The target was a response regulator from Cytophagales containing a CheY-like receiver domain and an HTH DNA-binding domain, of which the sequence may cover only one.

Target sequence: MNFILIDDEPITLFITKQLFKNVGLSDEVIAFDDPEEALEFLQRHIVSGQVPQVILLDLNMPKISGWDVLMALGPYNEQLKANCLIYLLTSSLDPADIARAKEHPQVKELIHKPLDKHKIKKIQESMGRSR

Starting nanobody, numbered sequentially like the target: QVQLVESGGGSVQAGGSLRLSCAASGVTGRIFNMGWFRQAPGKQREFVAAIFVAKNDTYYADSVKGRFTITRDNAKNTMYLQMDSLKPEDTAVYYCNALLYPSHPGLGMYWGQGTQVTVSS

Folding the sequences together gives this model.
């Protein structure tokens, strides 16, 4: 598995999945609209040695936020750091979120939604550098 | 407040067994998972075993598969790690970890203070 997408907004999730399909990556993305299910999937697969190359993680989710997901992945940083790029997604450029993202060294970048082909290309280039 | 208390650590000769316990108290929400991590002197903390409550799945690091068994008593919020065929390489401080869905929005992560396991040759 190459891309994990976590976003609880149905329209945004649908548009982003279509974007991946349009760039020929639909077989490489697993999408979750429920961060609880996403977290269980991630933790189980990480401990089994099945680490994704990229996590695209929406920050603003009401029950379990993107920050909660980041915190929950913390114990697995050694397994993730070498092989996994984490991108945080936001619909706003809140200075507090920008500052907070910098405090998490496992986070590669905070990206303003929506994703587009250019942003996906830049992510793919970063995946090549992480090898 | 949530507290995790480990017990059962100690000294044993290679080939022996120990059973660790981790009791969770003050839990007002739901447990997502519980697990064990260990840290040997001069090394980074590493994953040992976990139990994922939703599907009751267990997972083990490759270095302990077939020798360690993790179980959970749901009624007591207590997790156990049966450690058999112990090796000197298993010497470490063992930490209990739990991820809980607390009464406030979000998740809570909790760690025990650790219990020493020493395996002599």
């Amino acid at each position: 598995m190459n891309f994990i997408l976590i976003d609880d907004e149905p329209i945004t999730l649908f548009i982003t999945k279509q974007l991946f399909k349009n760039v020929g990556l639909s077989d490489e993305v697993i999408a979750f609209d429920d961060p609880e299910e996403a977290l269980e999937f991630l933790q189980r697969h990480i401990v089994s040695g099945q680490v994704p190359q990229v996590i695209l993680l929406d920050l603003n989710m009401p029950k379990i936020s993107g920050w909660d997901v980041l915190m929950a992945l913390g114990p697995y940083n050694e397994q993730l750091k070498a092989n996994c790029l984490i991108y945080l997604l936001t619909s706003s450029l809140d200075p507090a979120d920008i500052a907070r993202a910098k405090e998490h060294p496992q986070v590669k970048e905070l990206i303003h939604k929506p994703l587009d082909k250019h942003k996906i290309k830049k992510i793919q280039e970063s995946m090549g550098r992480s090898r | 407040q949530v507290q995790l208390v480990e017990s059962g650590g100690g000294s044993v000769q290679a080939g022996g067994s120990l059973r660790l316990s981790c009791a969770a108290s003050g839990v007002t929400g739901r447990i997502f998972n519980m697990g064990w991590f260990r840290q040997a002197p001069g090394k980074q903390r590493e994953f040992v075993a976990a139990i994922f409550v939703a599907k009751n799945d267990t997972y083990y690091a490759d270095s302990v598969k077939g020798r360690f068994t993790i179980t959970r008593d749901n009624a007591k919020n207590t997790m156990y790690l049966q450690m058999d065929s112990l090796k000197p390489e298993d010497t470490a401080v063992y930490y209990c970890n739990a991820l809980l869905y607390p009464s406030h929005p979000g998740l809570g992560m909790y760690w025990g203070q650790g219990t020493q396991v020493t395996v002599s040759s």

All structures and effects described here came from computational prediction, and none was confirmed by experiment.

Phe32Leu, in the binder's CDR1, gave much stronger predicted binding than the starting design. The phenylalanine had lain against target Glu36, Leu39 and Ile64, whereas the leucine touched only Glu36. The shrinking contact did not explain the gain, although a smaller side chain may have fitted more easily. This mutant became the reference, the best design so far and the base for further mutation.

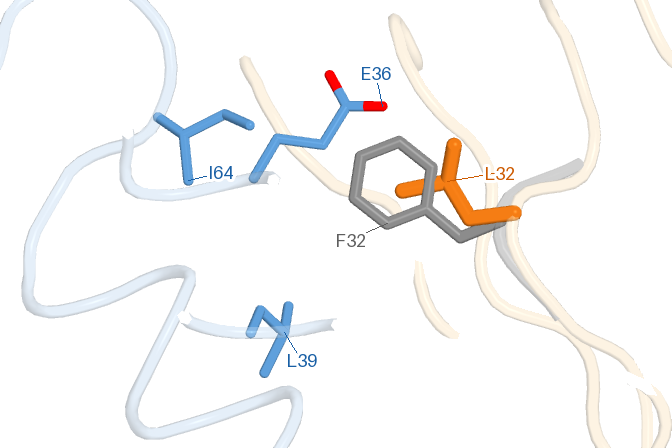
Phe32Leu beside target Glu36, Leu39 and Ile64, with the old side chain in gray, the new one in orange and target residues in blue. Here and below, any dashes link polar atoms that lie close in one sampled model; the description keeps to bonds found in a majority of the models.

Gly106Ser, in CDR3, underperformed the reference in silico and was dropped. The glycine had only grazed target Lys63 and Asp68, and the serine made no persistent contact, although binder Tyr101 gained a hydrogen bond to target Glu36. The loop may have needed glycine's backbone freedom or small size.

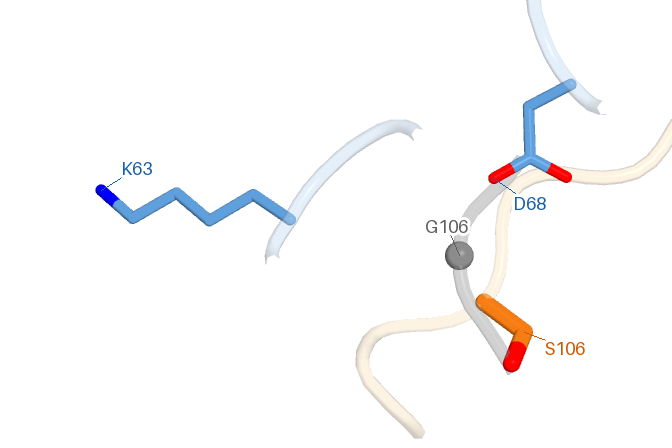
Gly106Ser with target Lys63 and Asp68.

Leu99Ile + Leu107Tyr was expected to reduce affinity sharply and was rejected. In the reference, these CDR3 leucines rested on the target, Leu99 on Ala72 and Leu107 on Ile64 and Asp68. The mutant could not be placed reliably, leaving its contacts unknown. Either the altered branching at 99 or the bulky ring at 107 could have spoiled the fit.

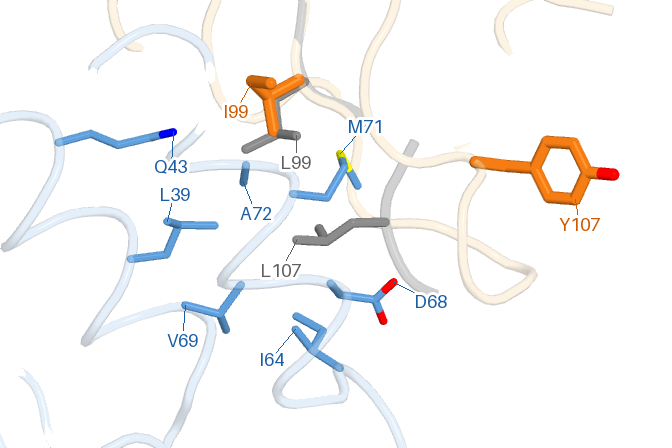
Leu99Ile + Leu107Tyr overlaid on the reference pose, near target Ile64, Asp68 and Ala72.

Asp57Asn + Tyr101Arg outperformed the reference in silico and replaced it. In CDR2, asparagine removed a negative charge close to target Glu40, which it touched only lightly. In CDR3, arginine preserved the tyrosine's contact with target Ile64 and added a salt bridge to Glu36. Both mutations plausibly suited this acidic helix, but their contributions were not separated. Elsewhere, binder Phe52 shifted from target Arg44 to Glu40, and binder Lys55 lost an unfavorable approach to Arg44. Binder Pro105 also met target Lys63, whose backbone formed a hydrogen bond with that of binder Gly106.

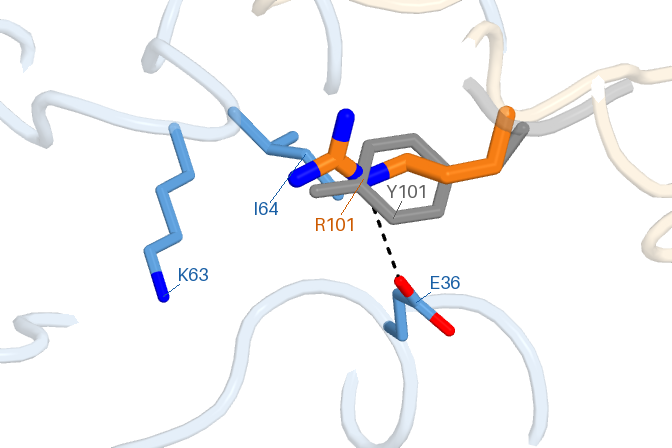
Tyr101Arg with target Glu36, Lys63 and Ile64.

With Arg30Gly + Met109Ile, predicted binding was much weaker, and neither mutation was kept. Glycine in CDR1 gave up the arginine's salt bridge to target Glu36, while isoleucine in CDR3 retained the methionine's contact with target Pro75 but lost Met71. Binder Arg101 and Pro105 also withdrew from target Ile64 and Lys63, respectively. A looser CDR1 or the shorter, branched side chain at 109 could have been responsible.

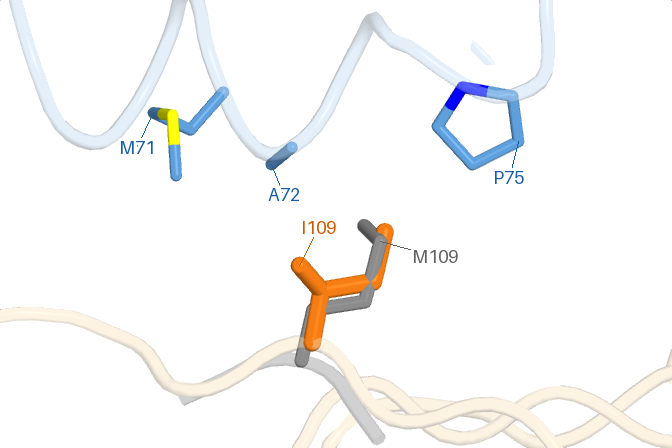
Met109Ile with target Met71, Ala72 and Pro75.

Arg30Asp was expected to reduce affinity and was also discarded. The salt bridge to target Glu36 disappeared, and the aspartate found no lasting partner. Binder Arg101 and Pro105 again lost their contacts with target Ile64 and Lys63, while binder Tyr59 gained one with Glu40. A negative charge near the acidic helix was a plausible cause.

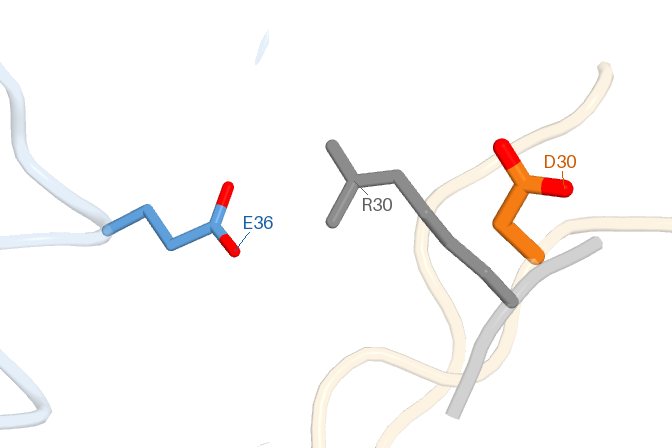
Arg30Asp with target Glu36.

Gly106Ala underperformed by a wide margin in silico, leaving the reference unchanged. The backbone hydrogen bond to target Lys63 was lost, and alanine made no steady contact. Binder Arg101 left target Glu36 and Ile64 for Lys63, and binder Leu107 also lost Ile64. Together with the serine result, this rearrangement suggested that even a small side chain at 106 disturbed CDR3.

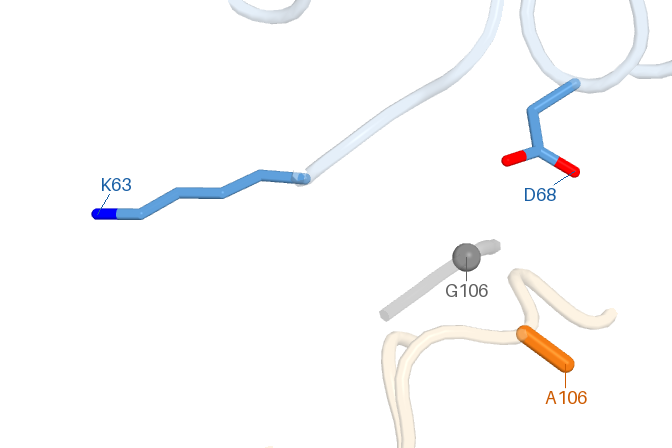
Gly106Ala with target Lys63 and Asp68.

For Leu99Tyr + Gly106His, predicted binding was far weaker, and the pair was set aside. Tyrosine kept the leucine's contact with target Ala72 and added a hydrogen bond to its backbone. Histidine lost the glycine's bond to target Lys63 and only brushed Asp68. Binder Phe52, Arg101 and Pro105 each lost a contact too. Given the earlier results at 106, replacing glycine may have been enough to cause the decline, leaving the tyrosine's effect unresolved.

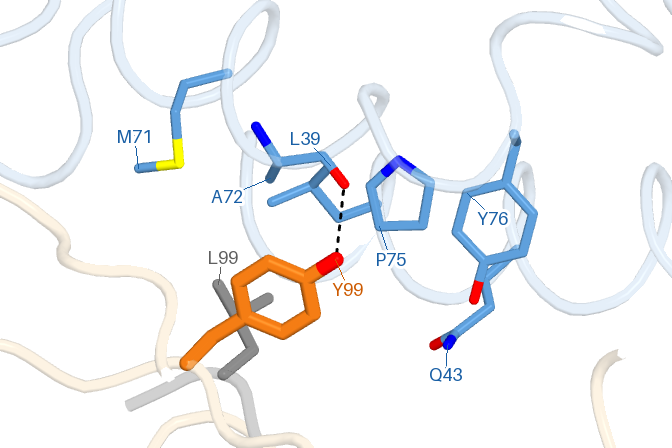
Leu99Tyr with nearby target residues including Met71, Ala72 and Pro75.

Phe52Trp, in CDR2, was expected to enhance affinity and was carried into a new reference. Phenylalanine had covered target Glu40 and Gln43; tryptophan extended over Glu36 and Leu39 as well and formed a hydrogen bond to Gln43. Binder Phe47 and Tyr59 gained contacts with target Gln43 and Glu40, respectively. The indole's broad face and hydrogen-bond donor probably suited this partly polar helix, outweighing the loss of binder Arg101's salt bridge and Pro105's contact with target Lys63.

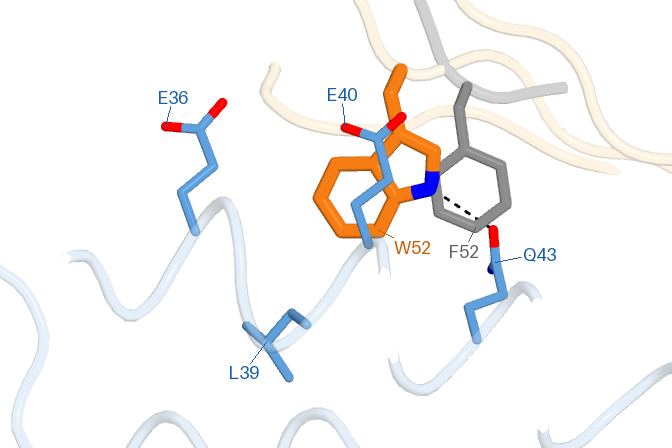
Phe52Trp with target Glu36, Leu39, Glu40 and Gln43.

Arg30Pro + Pro105Gly left predicted binding about the same and was not adopted. Neither new residue held a target contact, so the salt bridge to target Glu36 and the light touch on Pro62 and Lys63 were lost. Binder Arg101 left target Ile64, and binder Gly106 lost its backbone hydrogen bond, while binder Leu99 reached target Met71. None of the lost contacts appeared essential in this background.

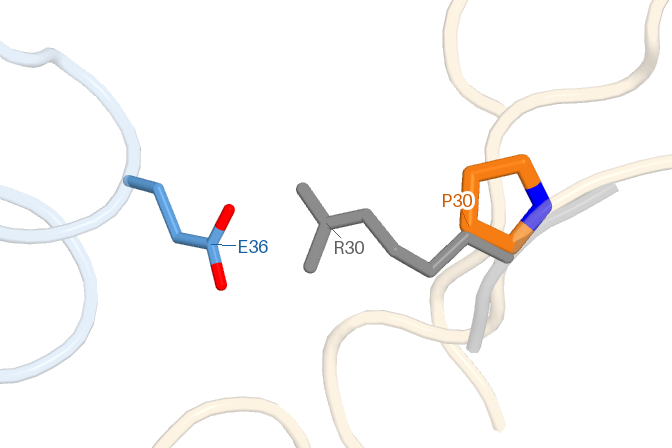
Arg30Pro, from the double mutant, with target Glu36.

Leu99Glu + Leu107Asn fell far short of the reference in silico and was rejected. Leu99 had contacted target Ala72, while Leu107 lay across target Ile64, Asp68 and Met71, with a hydrogen bond from its backbone to Asp68. No trustworthy pose emerged for the mutant. Polar side chains probably suited this largely hydrophobic patch poorly, although neither mutation was tested alone.

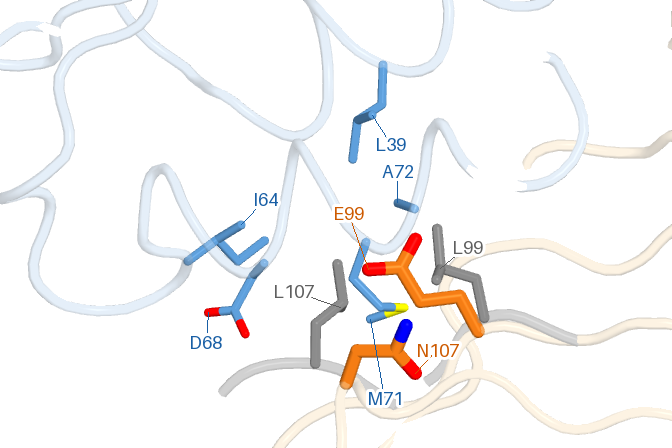
Leu99Glu + Leu107Asn overlaid on the reference pose, near target Ile64, Asp68, Met71 and Ala72.

Trp52Thr made predicted binding much weaker, so tryptophan was retained. Threonine reached only target Glu40, abandoning Glu36, Leu39 and Gln43, and binder Phe47 also lost Gln43. A hydrogen bond from binder Asn33 to that glutamine and the restored salt bridge from binder Arg101 to target Glu36 did not compensate. The ordering of tryptophan over phenylalanine, and well over threonine, suggested that broad coverage of the helix mattered here.

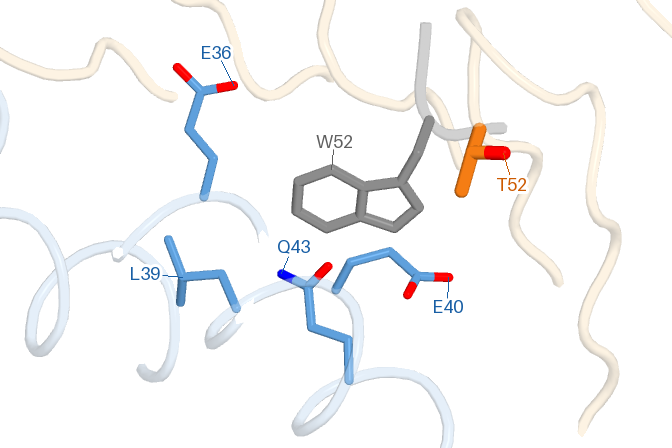
Trp52Thr with target Glu36, Leu39, Glu40 and Gln43.

Arg30Pro alone performed on a par with the reference in silico and was not kept. The salt bridge to target Glu36 again vanished, as did binder Arg101's contact with target Ile64. The bridge therefore seemed dispensable. The earlier decline with aspartate may have reflected charge repulsion, although that mutant also lacked Trp52.

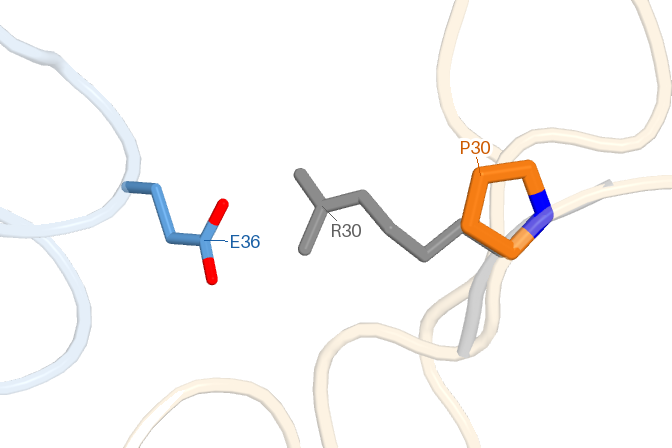
Arg30Pro, as a single mutation, with target Glu36.

Met109Gln was expected to leave affinity essentially unchanged, and methionine stayed. Glutamine maintained contact with target Met71 and Pro75, lost Ala72 and formed a hydrogen bond to the Met71 backbone. Its similar length and unbranched stem may have allowed it to stand in for methionine despite its polar tip.

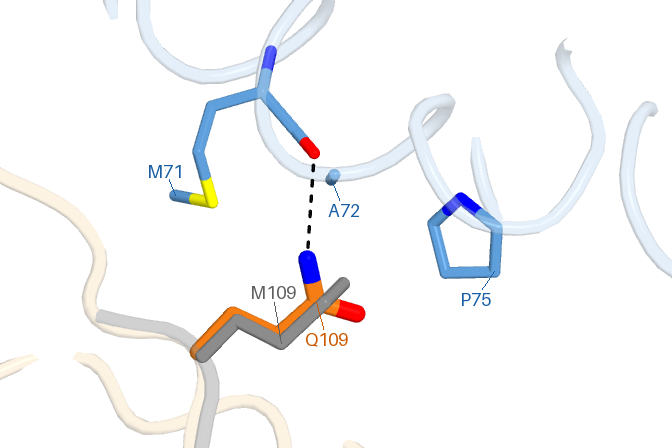
Met109Gln with target Met71, Ala72 and Pro75.

Asn33Gln + Arg101Tyr matched the reference in silico without displacing it. In CDR1, the longer glutamine turned a marginal contact with target Gln43 into a hydrogen bond. Tyrosine kept the arginine's contact with target Ile64, leaned on Lys63 and bonded to its backbone, while binder Gly106 lost its own bond there. The added hydrogen bonds brought no net gain, and arginine at 101 did not appear indispensable.

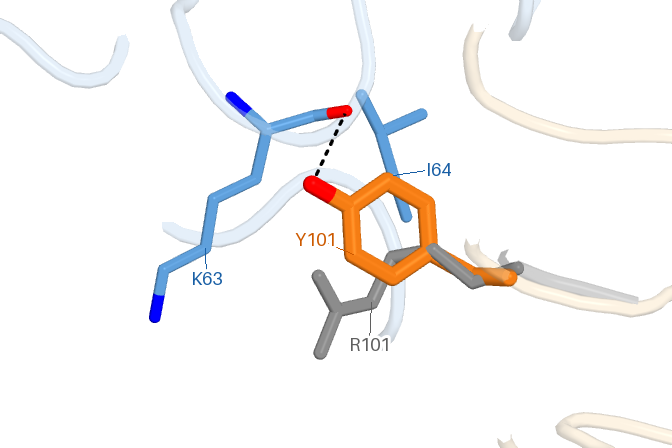
Arg101Tyr with target Lys63 and Ile64.

With Leu107Ile, predicted binding was comparable, and the reference was retained. Isoleucine covered the same target residues, Ile64, Asp68 and Met71, although the backbone hydrogen bond to Asp68 was absent. This suggested that an aliphatic side chain of this size mattered more than that bond.

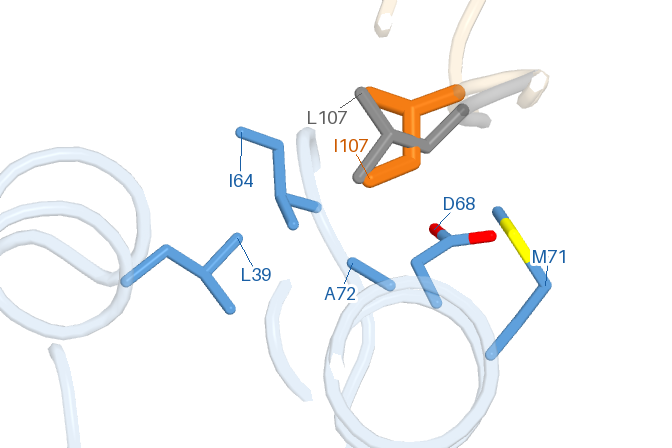
Leu107Ile with target residues including Ile64, Asp68 and Met71.

Pro105Gln had no appreciable effect on predicted affinity and was not carried forward. Proline had only skimmed target Pro62 and Lys63, and glutamine made no consistent contact. Binder Arg101 lost target Ile64, and binder Gly106 again lost its hydrogen bond without penalty. Position 105 thus appeared peripheral, and the preference for glycine at 106 probably reflected loop geometry more than that bond.

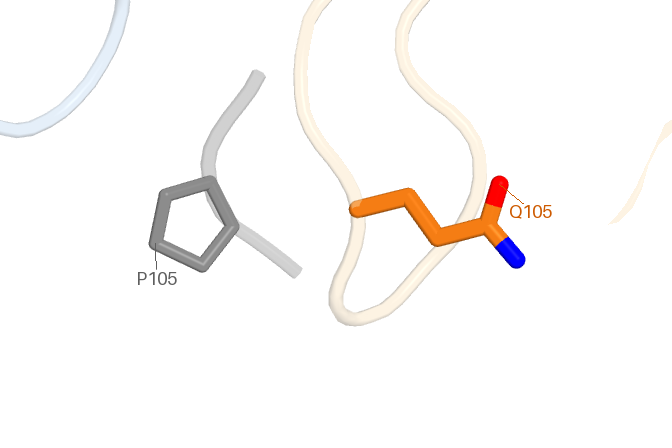
Pro105Gln with the reference binder overlaid on the mutant pose, where no target residue was near enough to draw.

The best design overall carried Phe32Leu + Phe52Trp + Asp57Asn + Tyr101Arg. It far outperformed the starting nanobody in silico, and its interface was predicted with confidence.

Final sequence: QVQLVESGGGSVQAGGSLRLSCAASGVTGRILNMGWFRQAPGKQREFVAAIWVAKNNTYYADSVKGRFTITRDNAKNTMYLQMDSLKPEDTAVYYCNALLRPSHPGLGMYWGQGTQVTVSS

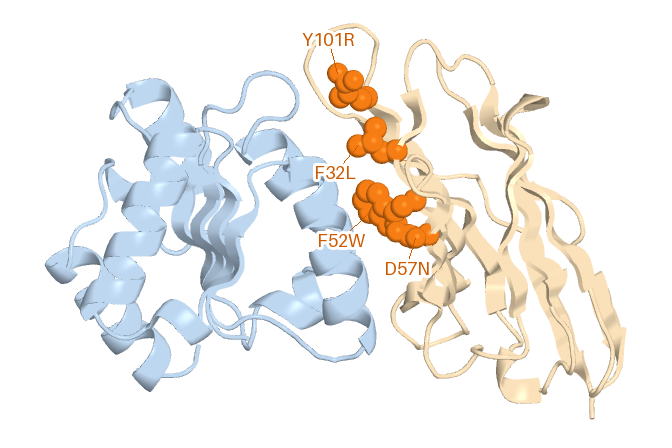
The final complex, with the target in pale blue, the binder in pale orange and side chains differing from the start as orange spheres.

Against the target helix bearing Glu36, Leu39, Glu40 and Gln43, the predictions favored a large aromatic residue at binder position 52, preferably tryptophan, and leucine over phenylalanine at 32. Neutral or positive neighbors appeared to suit this acidic surface: in the final model, binder Arg30 and Lys55 paired with target Glu36 and Glu37, and binder Asn57 and Tyr59 hydrogen-bonded to target Glu40.

Across target Ile64, Asp68, Met71 and Ala72, the predictions favored a CDR3 with glycine at 106, leucine or isoleucine at 107, and methionine or glutamine at 109. Leucine remained the safest choice at 99, where replacements were tested only in pairs. Binder framework residues Phe37, Gln44, Phe47 and Trp111 completed the interface, together contacting target Gln43, Val47, Pro75, Tyr76 and Glu78, but were never varied.

Binder positions 30, 33, 101 and 105 tolerated some change, and individual salt bridges or hydrogen bonds were poor guides to the outcome. The predictions disfavored a negative charge at 30, a small residue at 52, every tested replacement of Gly106, and polar residues at 99 and 107 together. The pairs Leu99Ile + Leu107Tyr and Arg30Gly + Met109Ile were also strongly disfavored.